# Mutations in a minibinder against a Chitinibacter cupredoxin domain-containing protein

The target was a cupredoxin domain-containing protein from Chitinibacter.

Target sequence: MLRAILLTLTTLIATTVVHAETTALTLTARANGFEPATLNAPAGKAIDLTVVNDSKAAVEFESKPLRQEKVIAPSKSIVIHLKPLAAGEYKFVNEYLEDKVRGVLVVK

Starting binder sequence: SKPEKMKKAAQEMPIDHPAYIKFRDELIKEYAGKVSPEDLEKFLLRLLGILQASDLSPEEALKKAVKKYGEKYKEAGEKLIEEIEKRINQ

The two are predicted to dock like this:
Amino acid sequence: MLRAILLTLTTLIATTVVHAETTALTLTARANGFEPATLNAPAGKAIDLTVVNDSKAAVEFESKPLRQEKVIAPSKSIVIHLKPLAAGEYKFVNEYLEDKVRGVLVVK
Amino acid sequence: SKPEKMKKAAQEMPIDHPAYIKFRDELIKEYAGKVSPEDLEKFLLRLLGILQASDLSPEEALKKAVKKYGEKYKEAGEKLIEEIEKRINQ
């Protein structure tokens, strides 16, 4: 009886942590900008960020504050799995066009 | 112009194109023992990406990529540019 209770509590705790809320976001990279240029996410929740490359050139999604550096082939997309973030602003760029193609993830 | 032709040719050889993959794998073998395969591939992807995305000349794009990764990659970058140039005027 005591071992069964302990296993049940462990399973519930693990299930609760594993199923902690996840925010899904979509970001489209184009030759002249990100759509949207500002993403919004709640603090403390994991984020599944889909980055769609809607262009004829490779895109390097790069963000030092998110610790991300991902290359995306033309017309392809990827999903970036981010751990929960503290409130703040997390800048990102297309590294190949960093002067023109920028955005920010705003976490509140 | 030459930069426009290079940009178009580079866009026709994306990172998942068999011609790029074959070129990359051959170059990794050629530079075995000189640079790591991972670092060589990162350099090649950066140069290809600049050529696909910007209006820089091949020489300017090479200089930009070499500035970030080091002069030891210049010869590898020249080889990538030559490979892309073969595709101009198809």

All structures and outcomes described here were computed rather than measured, with each effect judged at the predicted binding interface.

## Step 1: I15R

The binder mutation I15R lowered predicted affinity relative to the starting design, which served as the template. I15 lay in a loop and packed against target A73, whereas the arginine variant could not be placed reliably on the target. A long, charged side chain may have been hard to accommodate against this small nonpolar residue.

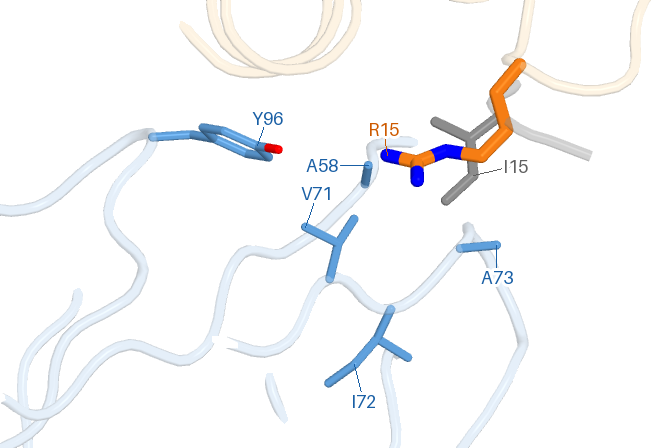
I15R near target A58, V71, I72, A73 and Y96, with the old side chain in gray, the new one in orange and target residues in blue. Only one of the repeated predictions is pictured each time, with dashes for its possible hydrogen bonds; the text counts only contacts that most of the models share.

## Step 2: K68V

K68V was computed to be unfavorable. In the template, K68 on helix 4 formed a salt bridge with target E95. Valine is short and uncharged and cannot make that pairing, which may explain why the variant had no well-defined binding mode.

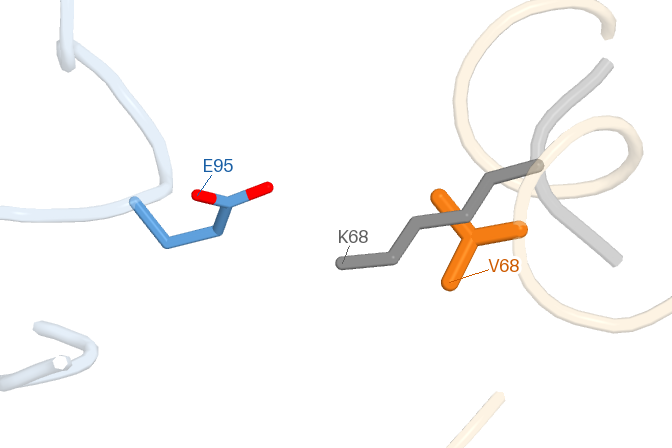
K68V beside target E95.

## Step 3: G49F/Q52L/K68Y

G49F/Q52L/K68Y came out behind in the prediction. On helix 3, G49 had grazed target Y96, while Q52 had packed against target A57 and hydrogen-bonded to the backbone of A58. The mutations added bulk at position 49 and removed both the amide of Q52 and the charge that K68 offered target E95. The modelled complex became uncertain, and no single mutation could be held responsible.

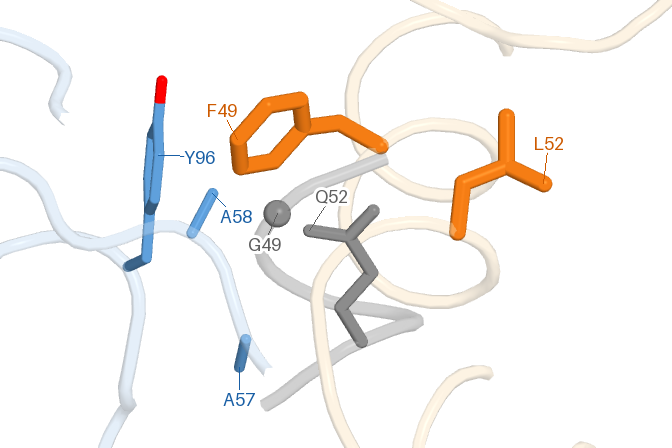
G49F and Q52L with target A57, A58 and Y96.

## Step 4: Q11Y/P14K/R46W

With Q11Y/P14K/R46W, the modelled interaction got weaker. Q11 on helix 1 had rested against target K56, the loop residue P14 against target P74, and R46 on helix 3 had formed a salt bridge with target E95. The variant had no reliable placement. Loss of the arginine's charge was a plausible cause, but the aromatic ring at position 11 or removal of the rigid proline could also have contributed.

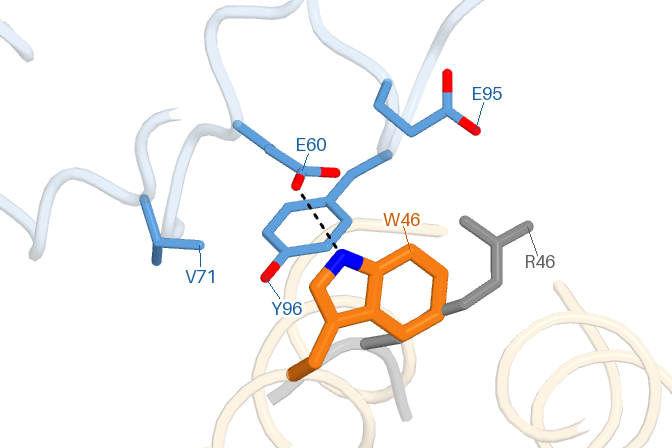
R46W among target E60, V71, E95 and Y96.

## Step 5: I15G

I15G left predicted affinity essentially unchanged, and the template was kept. Glycine gave up the packing against target A73 and made no persistent contact in its place. That packing therefore seemed dispensable, suggesting that the penalty for I15R arose from what arginine introduced rather than from the loss of isoleucine.

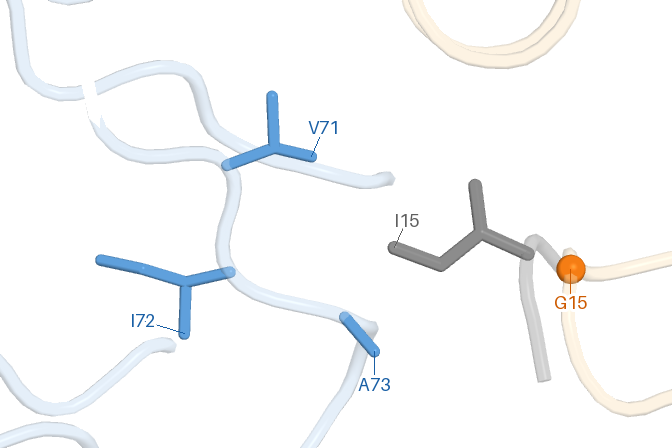
I15G near target V71, I72 and A73.

## Step 6: Q11A/D16E/R46Q

Q11A/D16E/R46Q was expected to reduce affinity, and the binder's position on the target became uncertain. The mutations shortened the side chain that met target K56, lengthened a loop residue that had only brushed target A73 and K76, and neutralized a partner of target E95. Glutamine can donate hydrogen bonds but cannot form arginine's salt bridge. As in step 4, however, its effect was not separable from the accompanying changes.

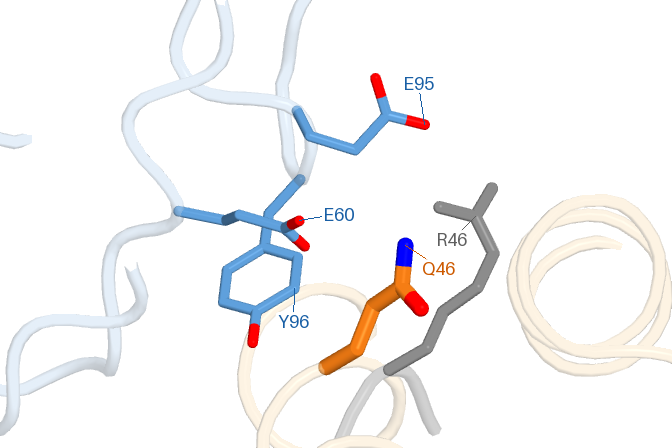
R46Q with target E60, E95 and Y96.

## Step 7: K68Y

Predicted affinity was lower for K68Y alone. Tyrosine removed the positive charge that paired with target E95, and no dependable complex was obtained. Since both a small aliphatic residue and a large aromatic one had fared poorly here, charge appeared to matter more than size. This mutation might also have sufficed to explain step 3.

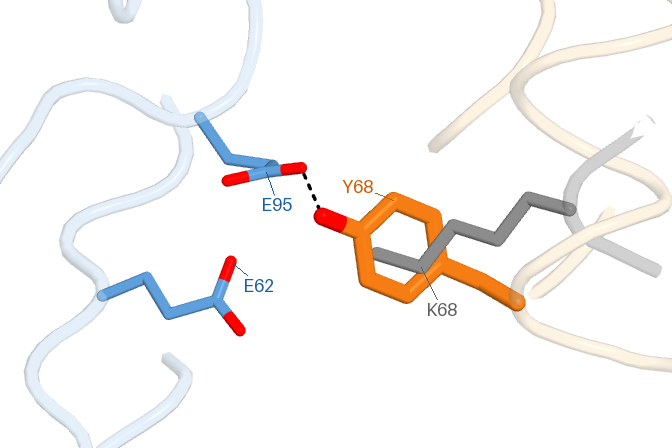
K68Y near target E62 and E95.

## Step 8: G49W

G49W was unfavorable in the calculation. The glycine had made only marginal contact with target Y96, and the tryptophan variant did not settle into a defined binding mode. What looked like room for an aromatic ring may instead have been a point where helix 3 needed to approach the target closely, a reading also consistent with the variant containing G49F.

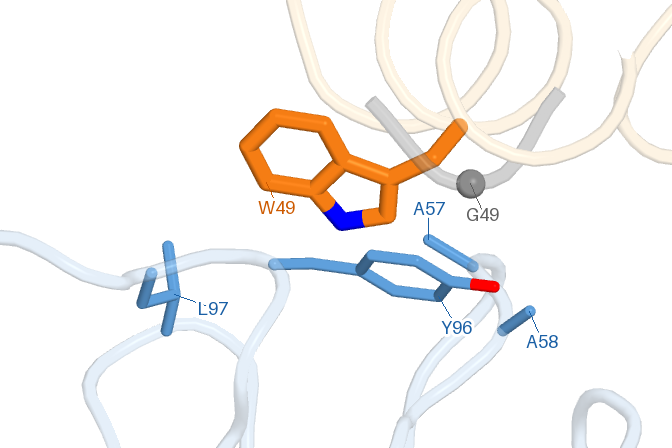
G49W with target A57, A58, Y96 and L97.

## Step 9: K68R

K68R came out about level with the template in the prediction and was not adopted. Arginine preserved the salt bridge with target E95 and formed another with target E62. Its tolerance supported a preference for positive charge at this position, although the added pairing brought no evident benefit.

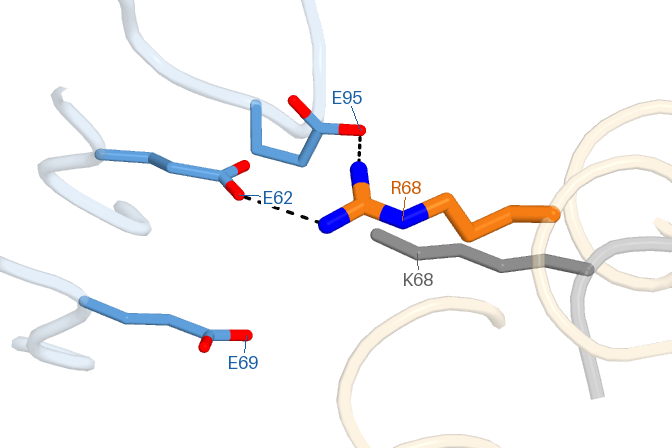
K68R near target E62, E69 and E95.

## Step 10: I15E/L45A/Q52E

The modelled interaction weakened with I15E/L45A/Q52E, and the variant could not be positioned with confidence. Acidic side chains replaced I15, next to target A73, and Q52, next to target A57 and A58. L45 on helix 3 had hydrogen-bonded to target Y96 through its backbone, which alanine could in principle still do. The added negative charges may have suited these uncharged target residues poorly, but the individual effects were unresolved.

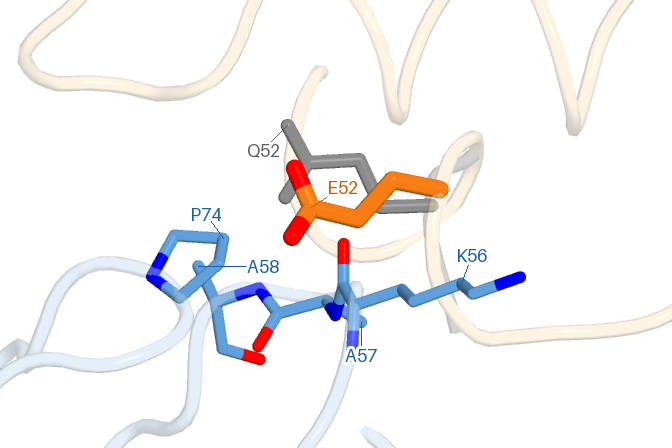
Q52E near target K56, A57, A58 and P74, with the variant laid onto the template's pose.

## Step 11: A53G

A53G gave much higher predicted affinity and became the new template. A53 on helix 3 had packed against target L97, whereas glycine only skimmed target A57 and L97. The gains appeared elsewhere: binder L45 packed against target V71, R46 added a hydrogen bond to the backbone of target E95, and K64 on helix 4 formed a salt bridge with target D99. Removing a methyl group apparently let the binder seat itself more favorably, so the original contact may have been an obstruction.

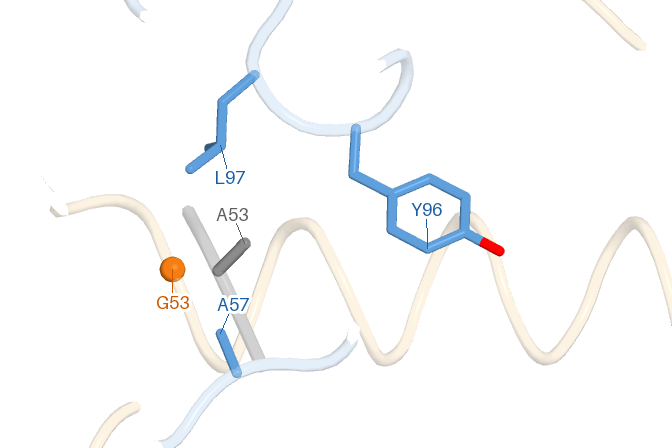
A53G with target A57, Y96 and L97.

## Step 12: L45I

L45I fell far behind the new template in the prediction. Leucine had packed against target V71, but isoleucine lay against target Y96 instead. The hydrogen bond from R46 to the target E95 backbone and the salt bridge from K64 to target D99 were both lost. Isoleucine is similarly hydrophobic but branches closer to the backbone, and this difference in shape probably disturbed the fit gained with A53G.

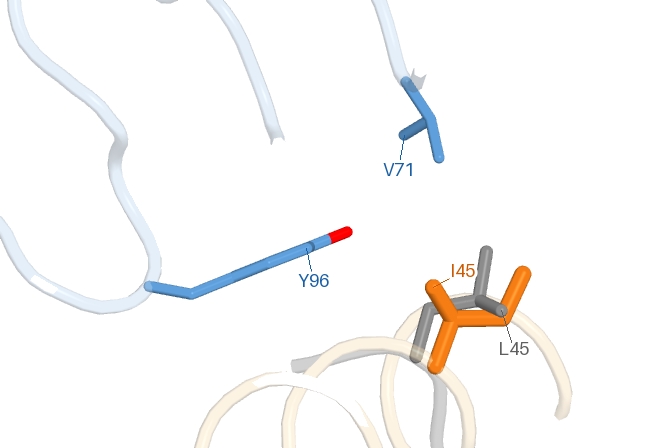
L45I with target V71 and Y96.

## Step 13: L56I

L56I was computed to be roughly neutral, so the template stayed the same. Neither leucine nor isoleucine at this binder loop position made lasting contact with the target. The exchange that had been costly at position 45 was thus tolerated away from the contact surface.

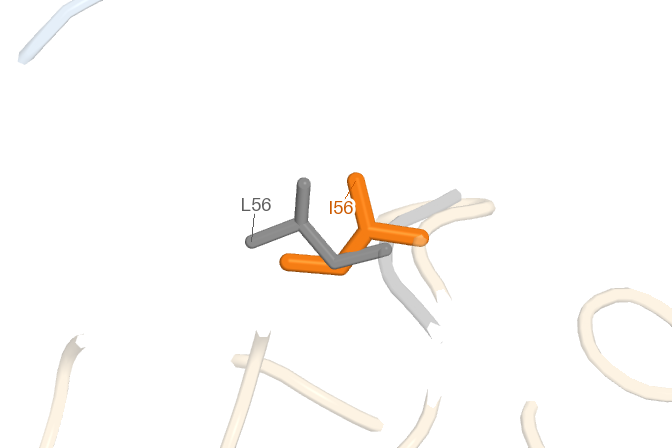
L56I, with no target residue close enough to be drawn.

## Step 14: R46F

R46F was expected to reduce affinity sharply. R46 had engaged target E95 through a salt bridge and a hydrogen bond to its backbone, while also packing against target Y96. Phenylalanine retained only the Y96 packing. This single mutation indicated that nonpolar contact could not replace the polar interactions with E95, in line with the earlier variants containing R46W and R46Q.

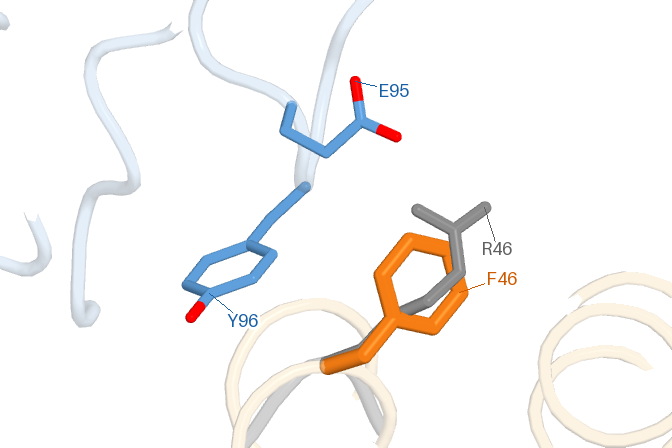
R46F beside target E95 and Y96.

## Step 15: Q52E

On its own, Q52E made the modelled interaction much weaker and left the binding mode undefined. Glutamine had packed against target A57 and hydrogen-bonded to the backbone of A58. Glutamate is nearly the same shape, but it is charged and lacks the amide's hydrogen-bond donor. A neutral amide therefore seemed important here, which also fitted the combinations containing Q52L and Q52E.

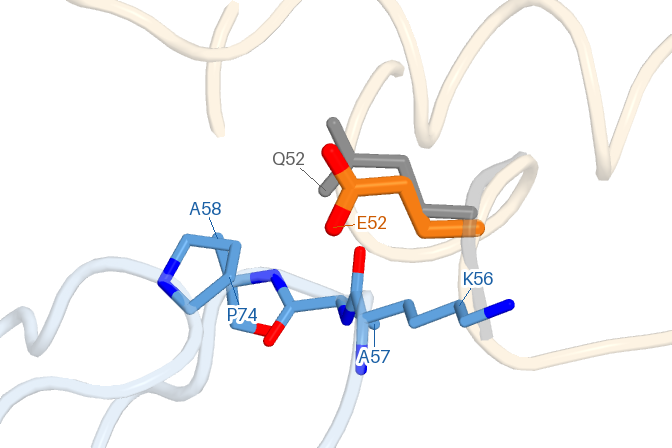
Q52E beside target K56, A57, A58 and P74, with the variant superimposed on the template's pose.

## Step 16: K2R/K22E/L56I

K2R/K22E/L56I came out ahead in the prediction and was carried forward as the template. These binder positions, on helix 1, helix 2 and a loop respectively, had no sustained contact with the target before or after mutation. Binder D16, however, gained packing against target A73, hinting at an indirect adjustment of its loop. L56I alone had been neutral, but the benefit could not be assigned to either of the other mutations or distinguished from a combined effect.

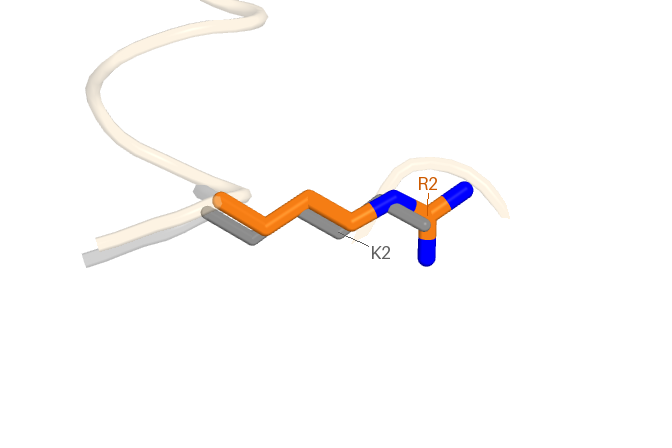
K2R, with no target residue near enough to be shown.

## Step 17: H17G

Predicted affinity was higher with H17G, which was incorporated into the template. Neither histidine nor glycine at this loop position touched the target consistently, so the contacts did not explain the gain. Glycine may have given the neighboring binder residues P14, I15 and D16 more freedom to fit the target.

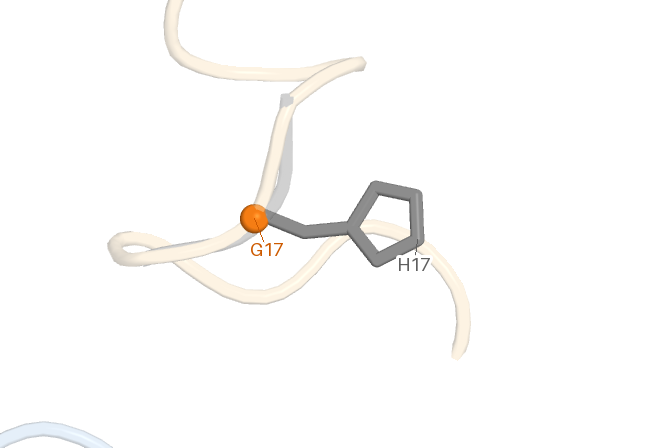
H17G, with no target residue within drawing range.

## Step 18: R46V/I50N/K64H

R46V/I50N/K64H was computed to be strongly unfavorable and was not retained. V46 kept contact with target Y96 but lost the salt bridge and hydrogen bond to target E95. I50 on helix 3 had packed against Y96, whereas the polar N50 only grazed target Y96 and L97. K64, by then only lightly touching target D99, gave way to a histidine that brushed target E98. New packing between binder L45 and target Y96 did not compensate. The loss at position 46 resembled that with R46F and was a likely contributor, although the other mutations were not tested separately.

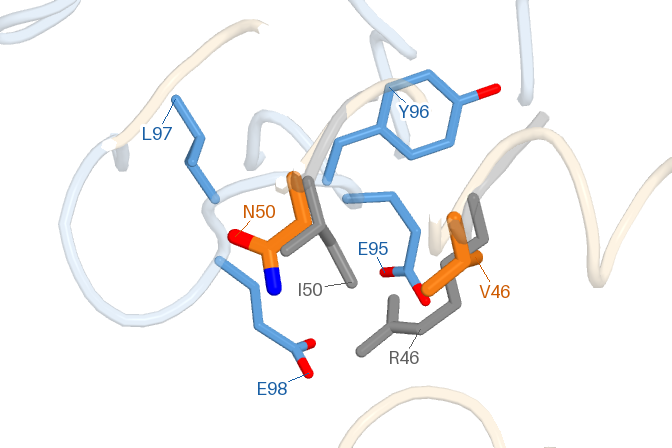
R46V and I50N with target E95, Y96, L97 and E98.

## Resulting design and target preferences

The best design was the template from step 17, carrying K2R/H17G/K22E/A53G/L56I. Its interface was modelled with confidence, and its predicted affinity was much higher than that of the starting design.

Final binder sequence: SRPEKMKKAAQEMPIDGPAYIEFRDELIKEYAGKVSPEDLEKFLLRLLGILQGSDISPEEALKKAVKKYGEKYKEAGEKLIEEIEKRINQ

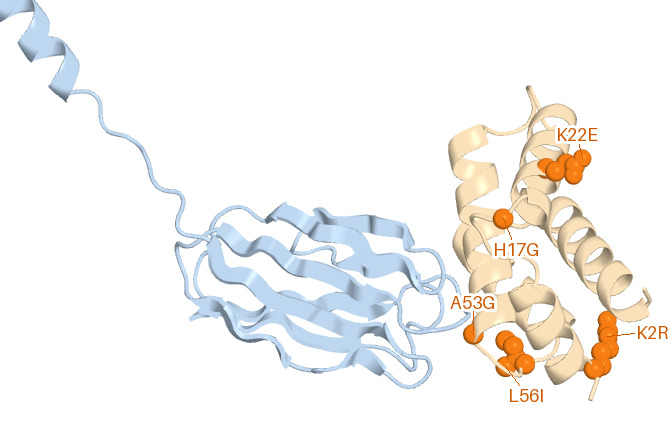
The whole final complex, with the target in pale blue, the binder in pale orange and side chains that differ from the start as orange spheres.

The predictions favored positive charge facing target E95, supplied by arginine at binder position 46 and either lysine or arginine at position 68. Along helix 3, they favored leucine at 45 against target V71 and a neutral glutamine at 52 against target A57 and the A58 backbone. Glycine was preferred at 53 and, among the residues tried, at 49, apparently to allow a close approach to target Y96 and L97.

Binder I50 packed against target Y96, Q11 against K56, P14 against P74 and D16 against A73, though none was mutated alone. I15 contacted target A58 and A73 in the final design, but glycine had been tolerated there in the starting one. Changes outside the contact surface, including glycine at 17, also improved the prediction for reasons that remained unclear.

The predictions argued against removing the positive charge at binder positions 46 or 68, placing an acid at 52, introducing a long charged side chain at 15, adding aromatic bulk at 49, or exchanging leucine for isoleucine at 45.